Our target is valyl-tRNA synthetase, in the sequence used here: MSYQAYLDAVEQKTGLTPRQLIARAAEQGLGPDSKAGAIVTWLKDEHGLGHGHAMAMAQVIRKGERISDKHVGSDGSHRDASDTLWLDGAATNPVWR

We start from this 81-residue, three-helix minibinder: STYAEELEALFPAWDDLERRINEQRAAGAAGSPRYLAALERGLRRVSAIFANAADLGVDHDQLVRDREQVDAIVADVDAHQ

Predicted structure:
């Protein structure tokens, strides 16, 4: 199952888009500097996610929509739209649906 | 393999181990206590690997080693089946 499919399932299970979950997490003080375990616990307890889906969403809350270890000197030009997750809901995803 | 592919490979193991745990618990007397114990240990080990990777921001090489460790954990669990 692709990472995007995990996020689509998160939306289906919670009724919230990944971007909405980021905003809800921020309201609870959970963001890029939070421990992954704290975010996972919140996702499981408050949104009923299973372990794998909670882990996938926690990474997005911490790291954003880009899945890569790109740094200065990394060539990210070959990782077009397939490296960037769609966070605004499966129904609005323009291309890969 | 890409960074995204290695990261994606970690998620199914957690869901699969959790599903198998739930199946063994639901089986009651028909289940296998040794297999259930192996599943529970496996899930804890896999969860710790991902939590450390997420907290530390590991690079691609470390993520590949983590995935190999997860694969070995699952293989060990399967040997108890």

Every structure and binding effect I describe is a prediction, with no measurement behind it.

Let's get to know the site. Target Y3, Y6, M55 and A56 form a largely nonpolar patch, with target H51 and G52 alongside. Around it lie the target's positively charged K35, K44 and R62, and a loop carrying I67, S68 and D69. The binder meets this surface mainly with helices 1 and 2.

Swaps always name binder residues. We compare each mutant with the working design, meaning the best so far, which is initially our starting sequence.

## Mutant 1: T2→M and F11→R

Binder T2, in a loop, only grazes target R79. Binder F11, on helix 1, rests against target Y3, Y6, M55 and A56, with a backbone hydrogen bond to Y6.

These swaps are predicted to leave the binder less able to bind. The mutant can't be placed reliably. A charge in that nonpolar patch is a plausible cause, though both swaps could contribute.

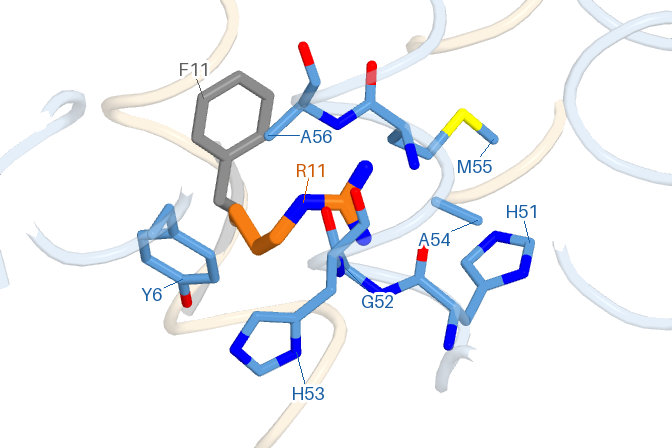
F11→R laid onto the earlier pose, with the old side chain gray, the new one orange, and target residues including Y6, M55 and A56 blue. Each close-up shows one of several predicted models, with close polar atoms joined by dashes; only those that persist from model to model count as bonds in the text.

## Mutant 2: L7→G

On helix 1, binder L7 leans on target Y3 and Q59.

The prediction is that L7→G may render the binder less potent than the working design. No dependable pose emerges. Glycine removes the side chain and tends to loosen helices, and either effect could matter.

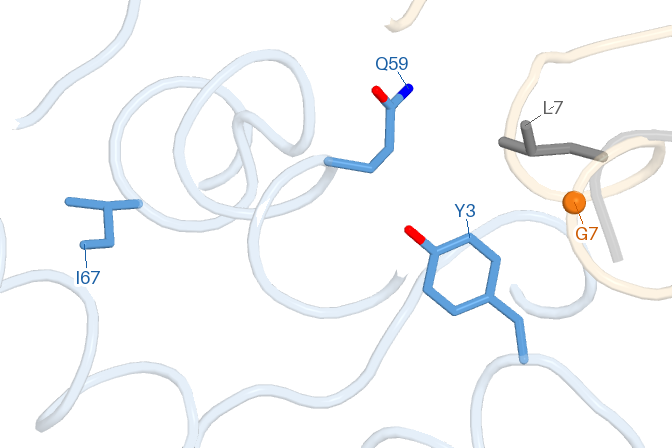
L7→G beside target Y3, Q59 and I67.

## Mutant 3: Y3→E

Now take the binder's own Y3, early in helix 1, which lies against target S68 and D69.

For Y3→E, the model expects binding to hold at about the same level, so we keep tyrosine. Glutamate still touches target S68 but leaves D69, suggesting that the ring adds little.

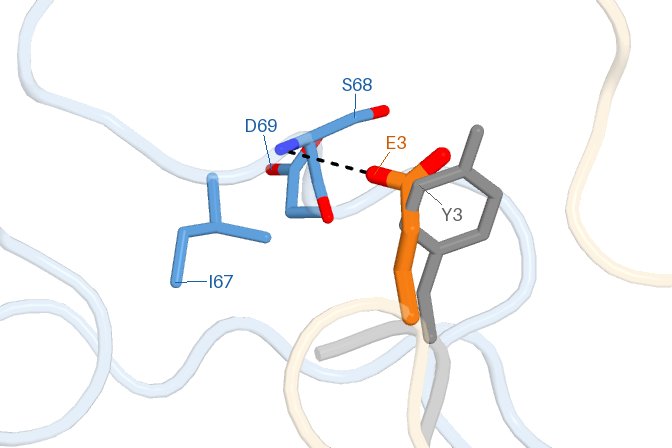
Y3→E near target I67, S68 and D69.

## Mutant 4: F11→Y and D55→A

Binder F11 occupies the nonpolar patch. Binder D55, on helix 2, touches target K35 and hydrogen-bonds to the backbone of target A36.

When binding is computed, this pair hurts it. The new contacts are uncertain. Tyrosine may bury an unpartnered hydroxyl, while alanine has no side-chain hydrogen bond to offer, and we can't separate the two.

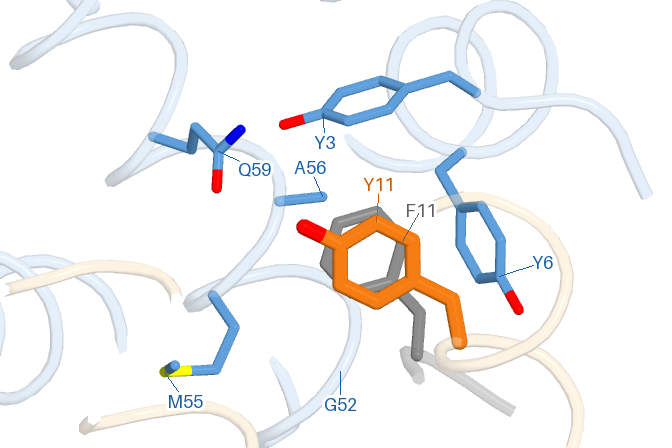
F11→Y among target Y3, Y6, M55 and A56.

## Mutant 5: Y3→F

This swap takes the hydroxyl off binder Y3, the neighbor of target S68 and D69.

Engineered into the working design, it roughly preserves predicted binding, and we don't carry it forward. Phenylalanine keeps both neighbors and adds target I67, while binder D55 slips off target K35. The hydroxyl looks dispensable.

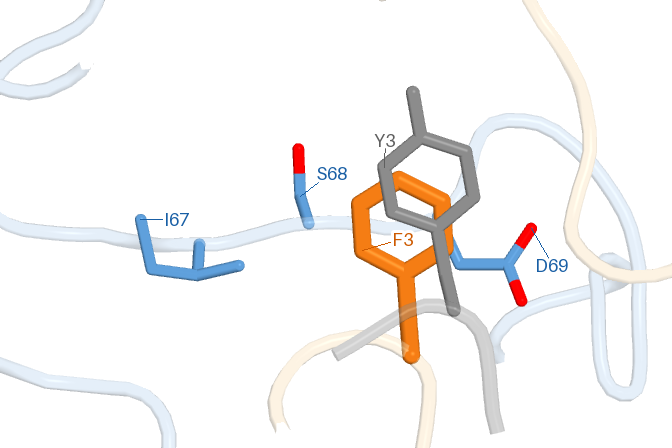
Y3→F against target I67, S68 and D69.

## Mutant 6: F11→L and D15→T

One helical turn beyond binder F11 and its nonpolar patch, binder D15 hydrogen-bonds to target Y6 and the backbone of target G52.

Carrying both swaps, the binder is impaired in modelled binding. Its position is unresolved, but leucine lacks the flat ring and threonine may not reach aspartate's partners.

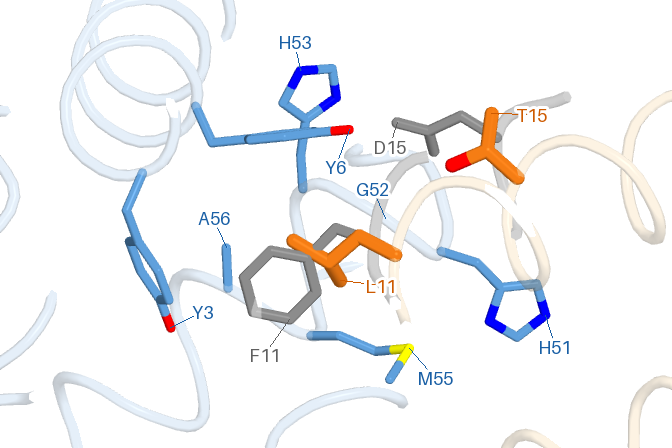
F11→L and D15→T near target Y3, Y6, G52 and M55.

## Mutant 7: F11→S

Here we change only binder F11, the ring between target Y3, Y6, M55 and A56.

The F11→S mutant is expected to be less able to bind the target. It has no trustworthy pose. A small, polar serine probably can't cover the surface that phenylalanine buries.

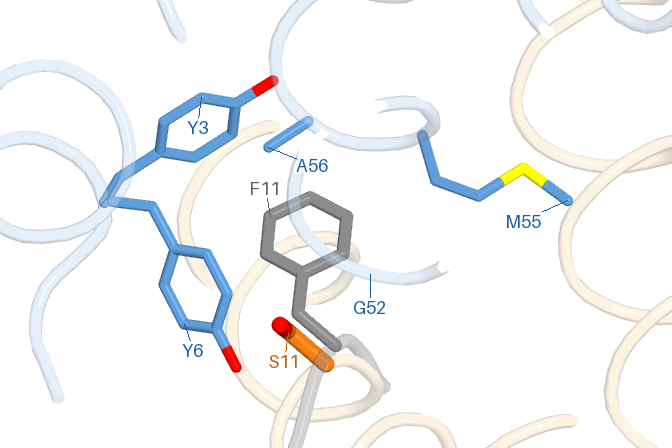
F11→S laid onto the earlier pose, by target Y3, Y6, M55 and A56.

## Mutant 8: F11→R and D15→T

Both binder residues meet target Y6, F11 as part of the nonpolar cluster and D15 through a hydrogen bond.

By the model's account, the pair may make the binder less potent. No clear arrangement is predicted. Arginine probably suits the patch poorly, and losing aspartate may add to the cost.

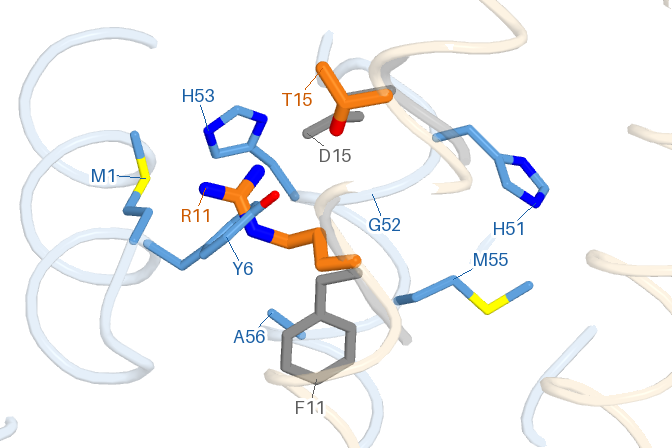
F11→R and D15→T laid onto the earlier pose, near target Y6, G52 and M55.

## Mutant 9: E8→V

Binder E8, on helix 1, lies against target S2 and Y3.

For E8→V, the model expects binding to rise sharply, and this becomes our working design. Valine touches target Y3 and Y6. A compact nonpolar side chain likely suits those rings better than a carboxylate, which prefers water.

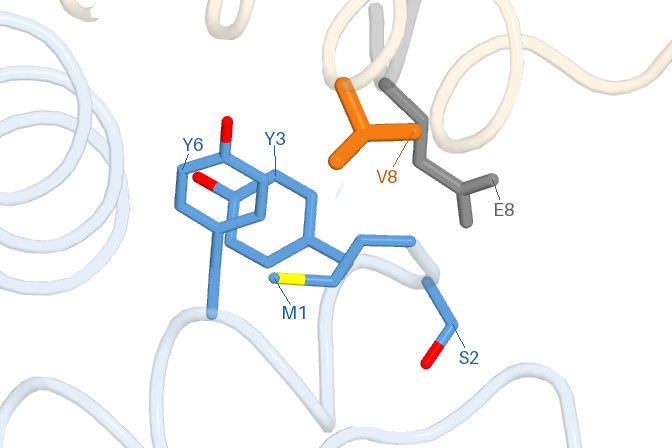
E8→V beside target M1, S2, Y3 and Y6.

## Mutant 10: F50→L and L63→V

Binder F50, on helix 2, presses on target M55. Binder L63, on helix 3, has no lasting target contact.

Evaluated together, the swaps badly hurt predicted binding. The new leucine only brushes target H51 and M55. Binder W14 loses target M55, and binder E18 and L43 stop packing against target H51. The helices may settle differently, through either swap.

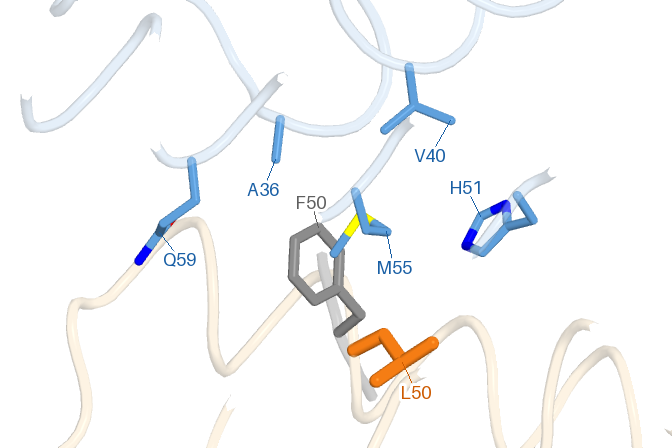
F50→L near target H51, M55 and Q59.

## Mutant 11: L43→H and D55→Y

Both sit on helix 2, where binder L43 touches target H51, and binder D55 engages target K35 and A36.

Built into the working design, these swaps greatly loosen modelled binding. We get no reliable pose. Trading an acid for a bulky ring beside a lysine could be costly, as could the more polar histidine.

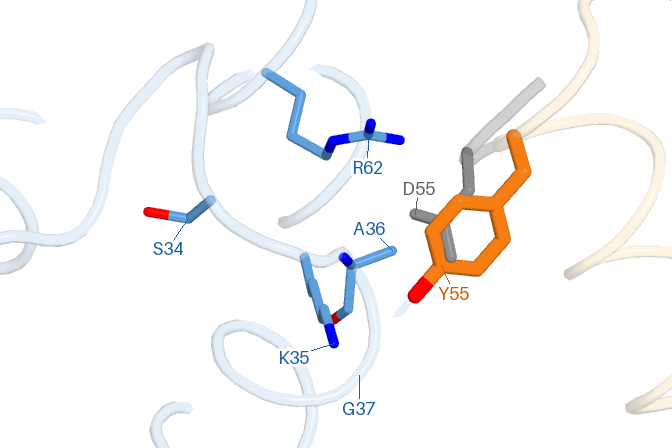
D55→Y near target K35, A36 and R62.

## Mutant 12: H60→F

Binder H60, on helix 3, makes a backbone hydrogen bond to target D69.

Carrying H60→F, the binder falls below the working design in predicted binding. That bond survives, and both the new ring and the backbone of binder Y3 reach target H78. But binder E18 and L43 lose packing against target H51, as does binder D55 against target K35. Perhaps the binder shifts into a poorer overall fit.

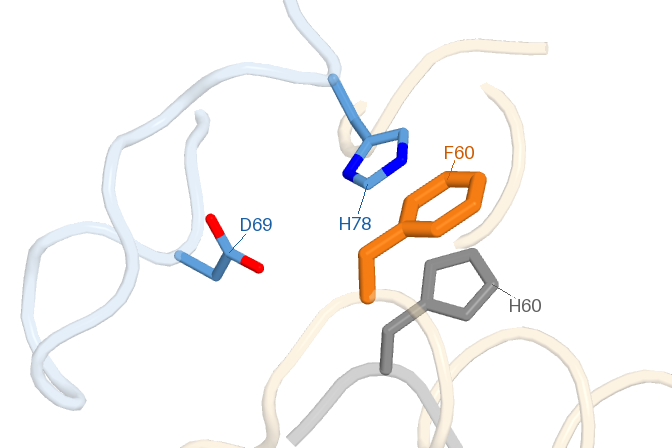
H60→F with target D69 and H78.

## Mutant 13: E18→K and D59→Q

Binder E18, on helix 1, forms a salt bridge with target K44, touches target H51 and hydrogen-bonds to its backbone. Binder D59, in a loop, skims target D69.

This mutant is predicted to be far less able to bind. Its placement is uncertain. Repulsion between the new lysine and target K44 is a likely cause, though we never see that swap alone.

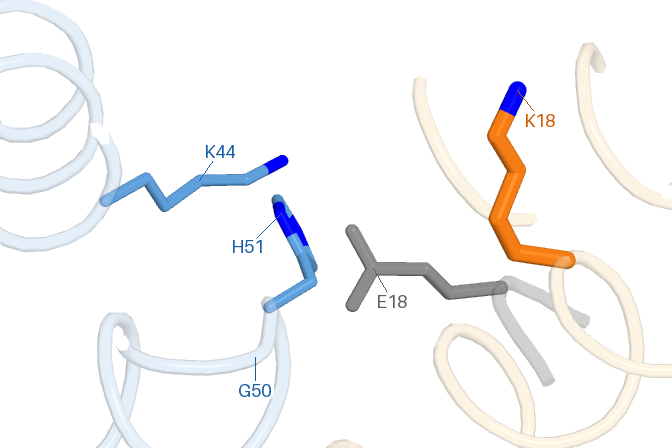
E18→K near target K44, G50 and H51.

## Mutant 14: F11→E and A54→I

In the working design, binder F11 covers the nonpolar patch and target G52. Binder A54, on helix 2, has a backbone hydrogen bond to target R62.

Together, the swaps may render the binder far less potent, the model suggests. No convincing pose results. Burying glutamate would be expensive, and that could mask whatever isoleucine does.

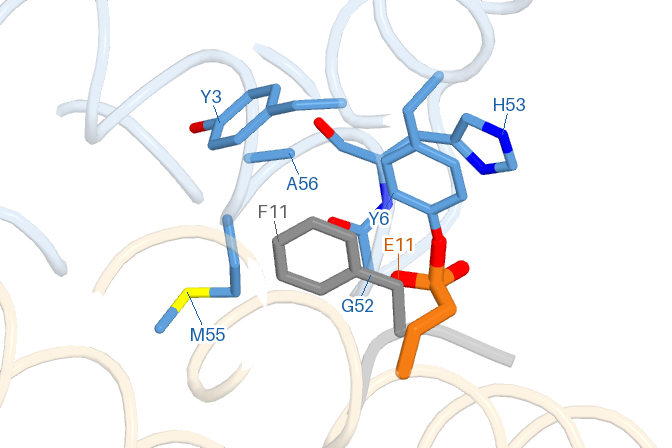
F11→E among target Y3, Y6, M55 and A56.

## Mutant 15: H60→N

We return to binder H60 and its backbone bond to target D69.

For H60→N, the model expects binding to fall steeply. Asparagine loses that bond and only grazes target H71, V72 and G73, while binder Y3 leaves target D69. Histidine may help seat this target loop, but phenylalanine keeps the bond and also ranks lower, so the bond can't explain everything.

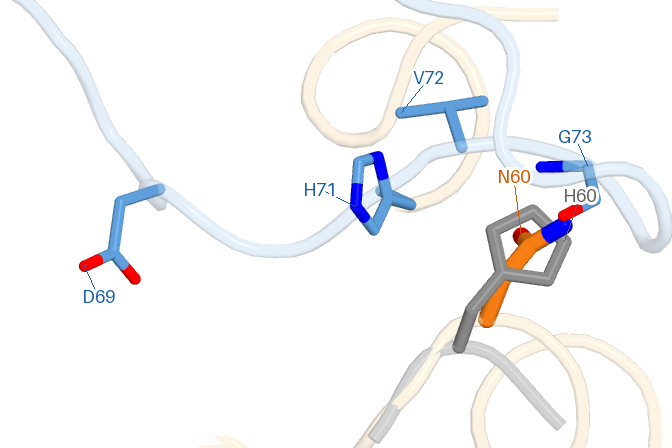
H60→N with target D69, H71, V72 and G73.

## Mutant 16: A4→M and F11→M

On helix 1, binder A4 touches target I67, and binder F11 fills the nonpolar patch.

When binding is computed, the pair hurts it severely. Binder M4 adds target Y3, D83 and L85, while binder M11 keeps most of the patch but loses target M55. A flexible chain may replace the ring poorly, or bulk at position 4 may displace the helix.

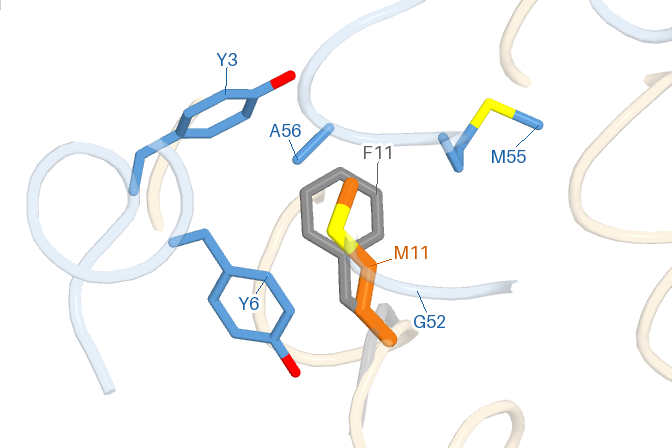
F11→M among target Y3, Y6, G52 and M55.

## Mutant 17: A4→I and V8→Y

Binder A4 sits by target I67, and binder V8 by target Y3 and Y6.

Introduced into the working design, these swaps loosen predicted binding considerably. Isoleucine trades target I67 for Y3, D83 and L85. Tyrosine leaves target Y6, lies along M1, S2 and Y3, and hydrogen-bonds to the M1 backbone. Despite some gains elsewhere, binder L7 loses target Q59. The combined bulk may push helix 1 out of place.

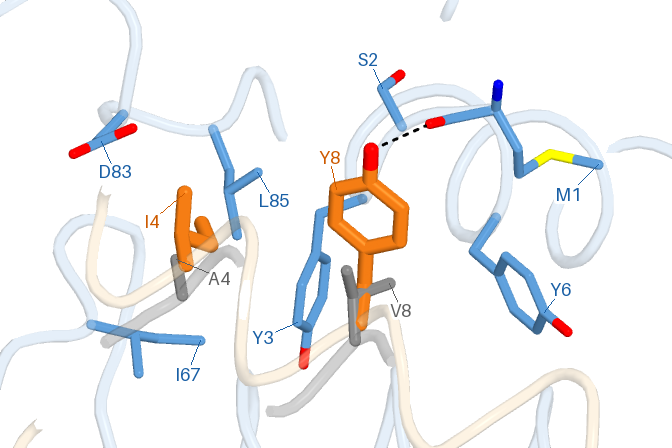
V8→Y and A4→I near target M1, Y3, Y6, I67 and L85.

## Mutant 18: W14→L and F50→T

Binder W14, on helix 1, rests on target H51 and M55, and binder F50 meets that same methionine from helix 2.

Carrying both swaps, the binder is greatly improved in predicted binding and becomes the working design. Leucine keeps tryptophan's partners and adds target G52, while threonine scarcely reaches target M55. Binder P12 now touches target Y6, and binder D15 gains hydrogen bonds to the backbones of target H51 and H53.

Smaller side chains may let helix 1 sit closer. That seems to outweigh binder E18 and L43 losing their packing on target H51, and binder H60 its bond to target D69.

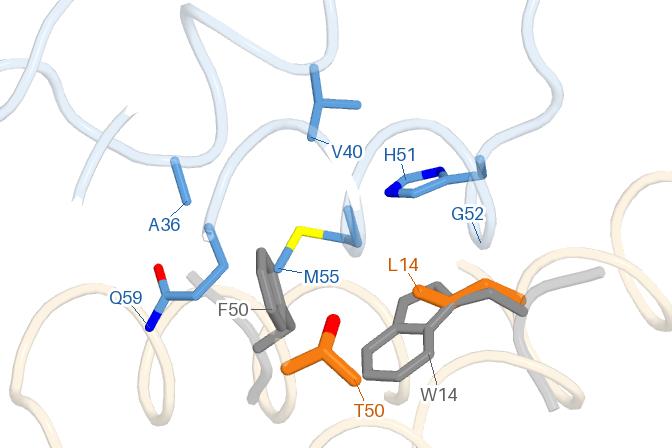
W14→L and F50→T around target H51, G52 and M55.

## Mutant 19: P12→E and A54→I

Binder P12, within helix 1, touches target Y6. Binder A54 has its backbone bond to target R62.

This mutant is expected to be better able to bind, and we keep both swaps. Glutamate stays against target Y6, makes a backbone hydrogen bond to it, and bonds to the backbone of target M1. Isoleucine nestles against target A36, M55 and Q59. Binder D15 exchanges its bonds to the target H51 and H53 backbones for one to target Y6. Removing proline may steady the helix, and isoleucine may fill spare room, but their shares are unknown.

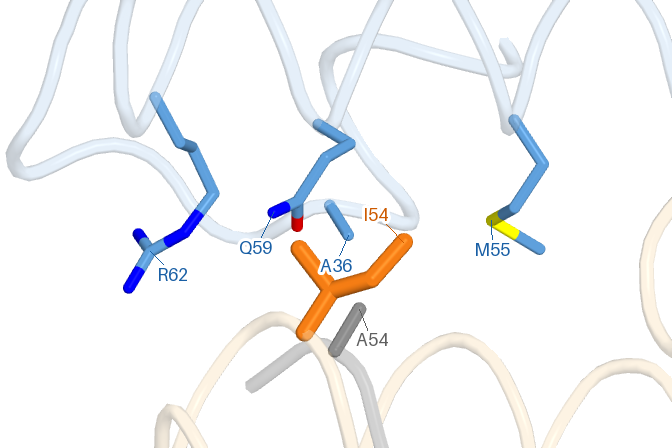
A54→I beside target A36, M55, Q59 and R62.

## What the predictions favor

The best design overall carries E8→V, P12→E, W14→L, F50→T and A54→I: STYAEELVALFEALDDLERRINEQRAAGAAGSPRYLAALERGLRRVSAITANAIDLGVDHDQLVRDREQVDAIVADVDAHQ

It ranks far above the start in predicted binding, and its interface is modelled with confidence.

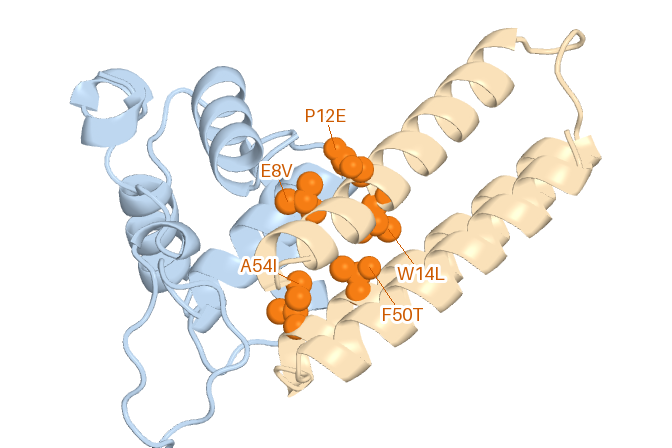
The whole final complex, with the target pale blue, the binder pale orange and side chains that differ from the start as orange spheres.

So what does this target want? The predictions favor a nonpolar face on binder helix 1, with L7, a compact V8 and the ring of F11 covering the patch around target Y3 and Y6. Every mutant replacing F11 ranks lower, although only serine is tried alone. Binder Y3 is more forgiving.

Around target M55, they favor binder L14 with T50, and a branched I54, introduced alongside E12. That evidence comes in pairs, and smaller isn't automatically better, as the mutant containing F50→L shows.

At the rim, they favor keeping binder H60 and the acids: D15 for hydrogen bonds around target G52, E18 facing target K44, and D55 by target K35 and R62. The case for those acids also rests on paired swaps. The things to avoid, by these predictions, are a charged or small polar residue at binder position 11, glycine at 7, added bulk at 4 and 8 together, and probably a positive charge at 18.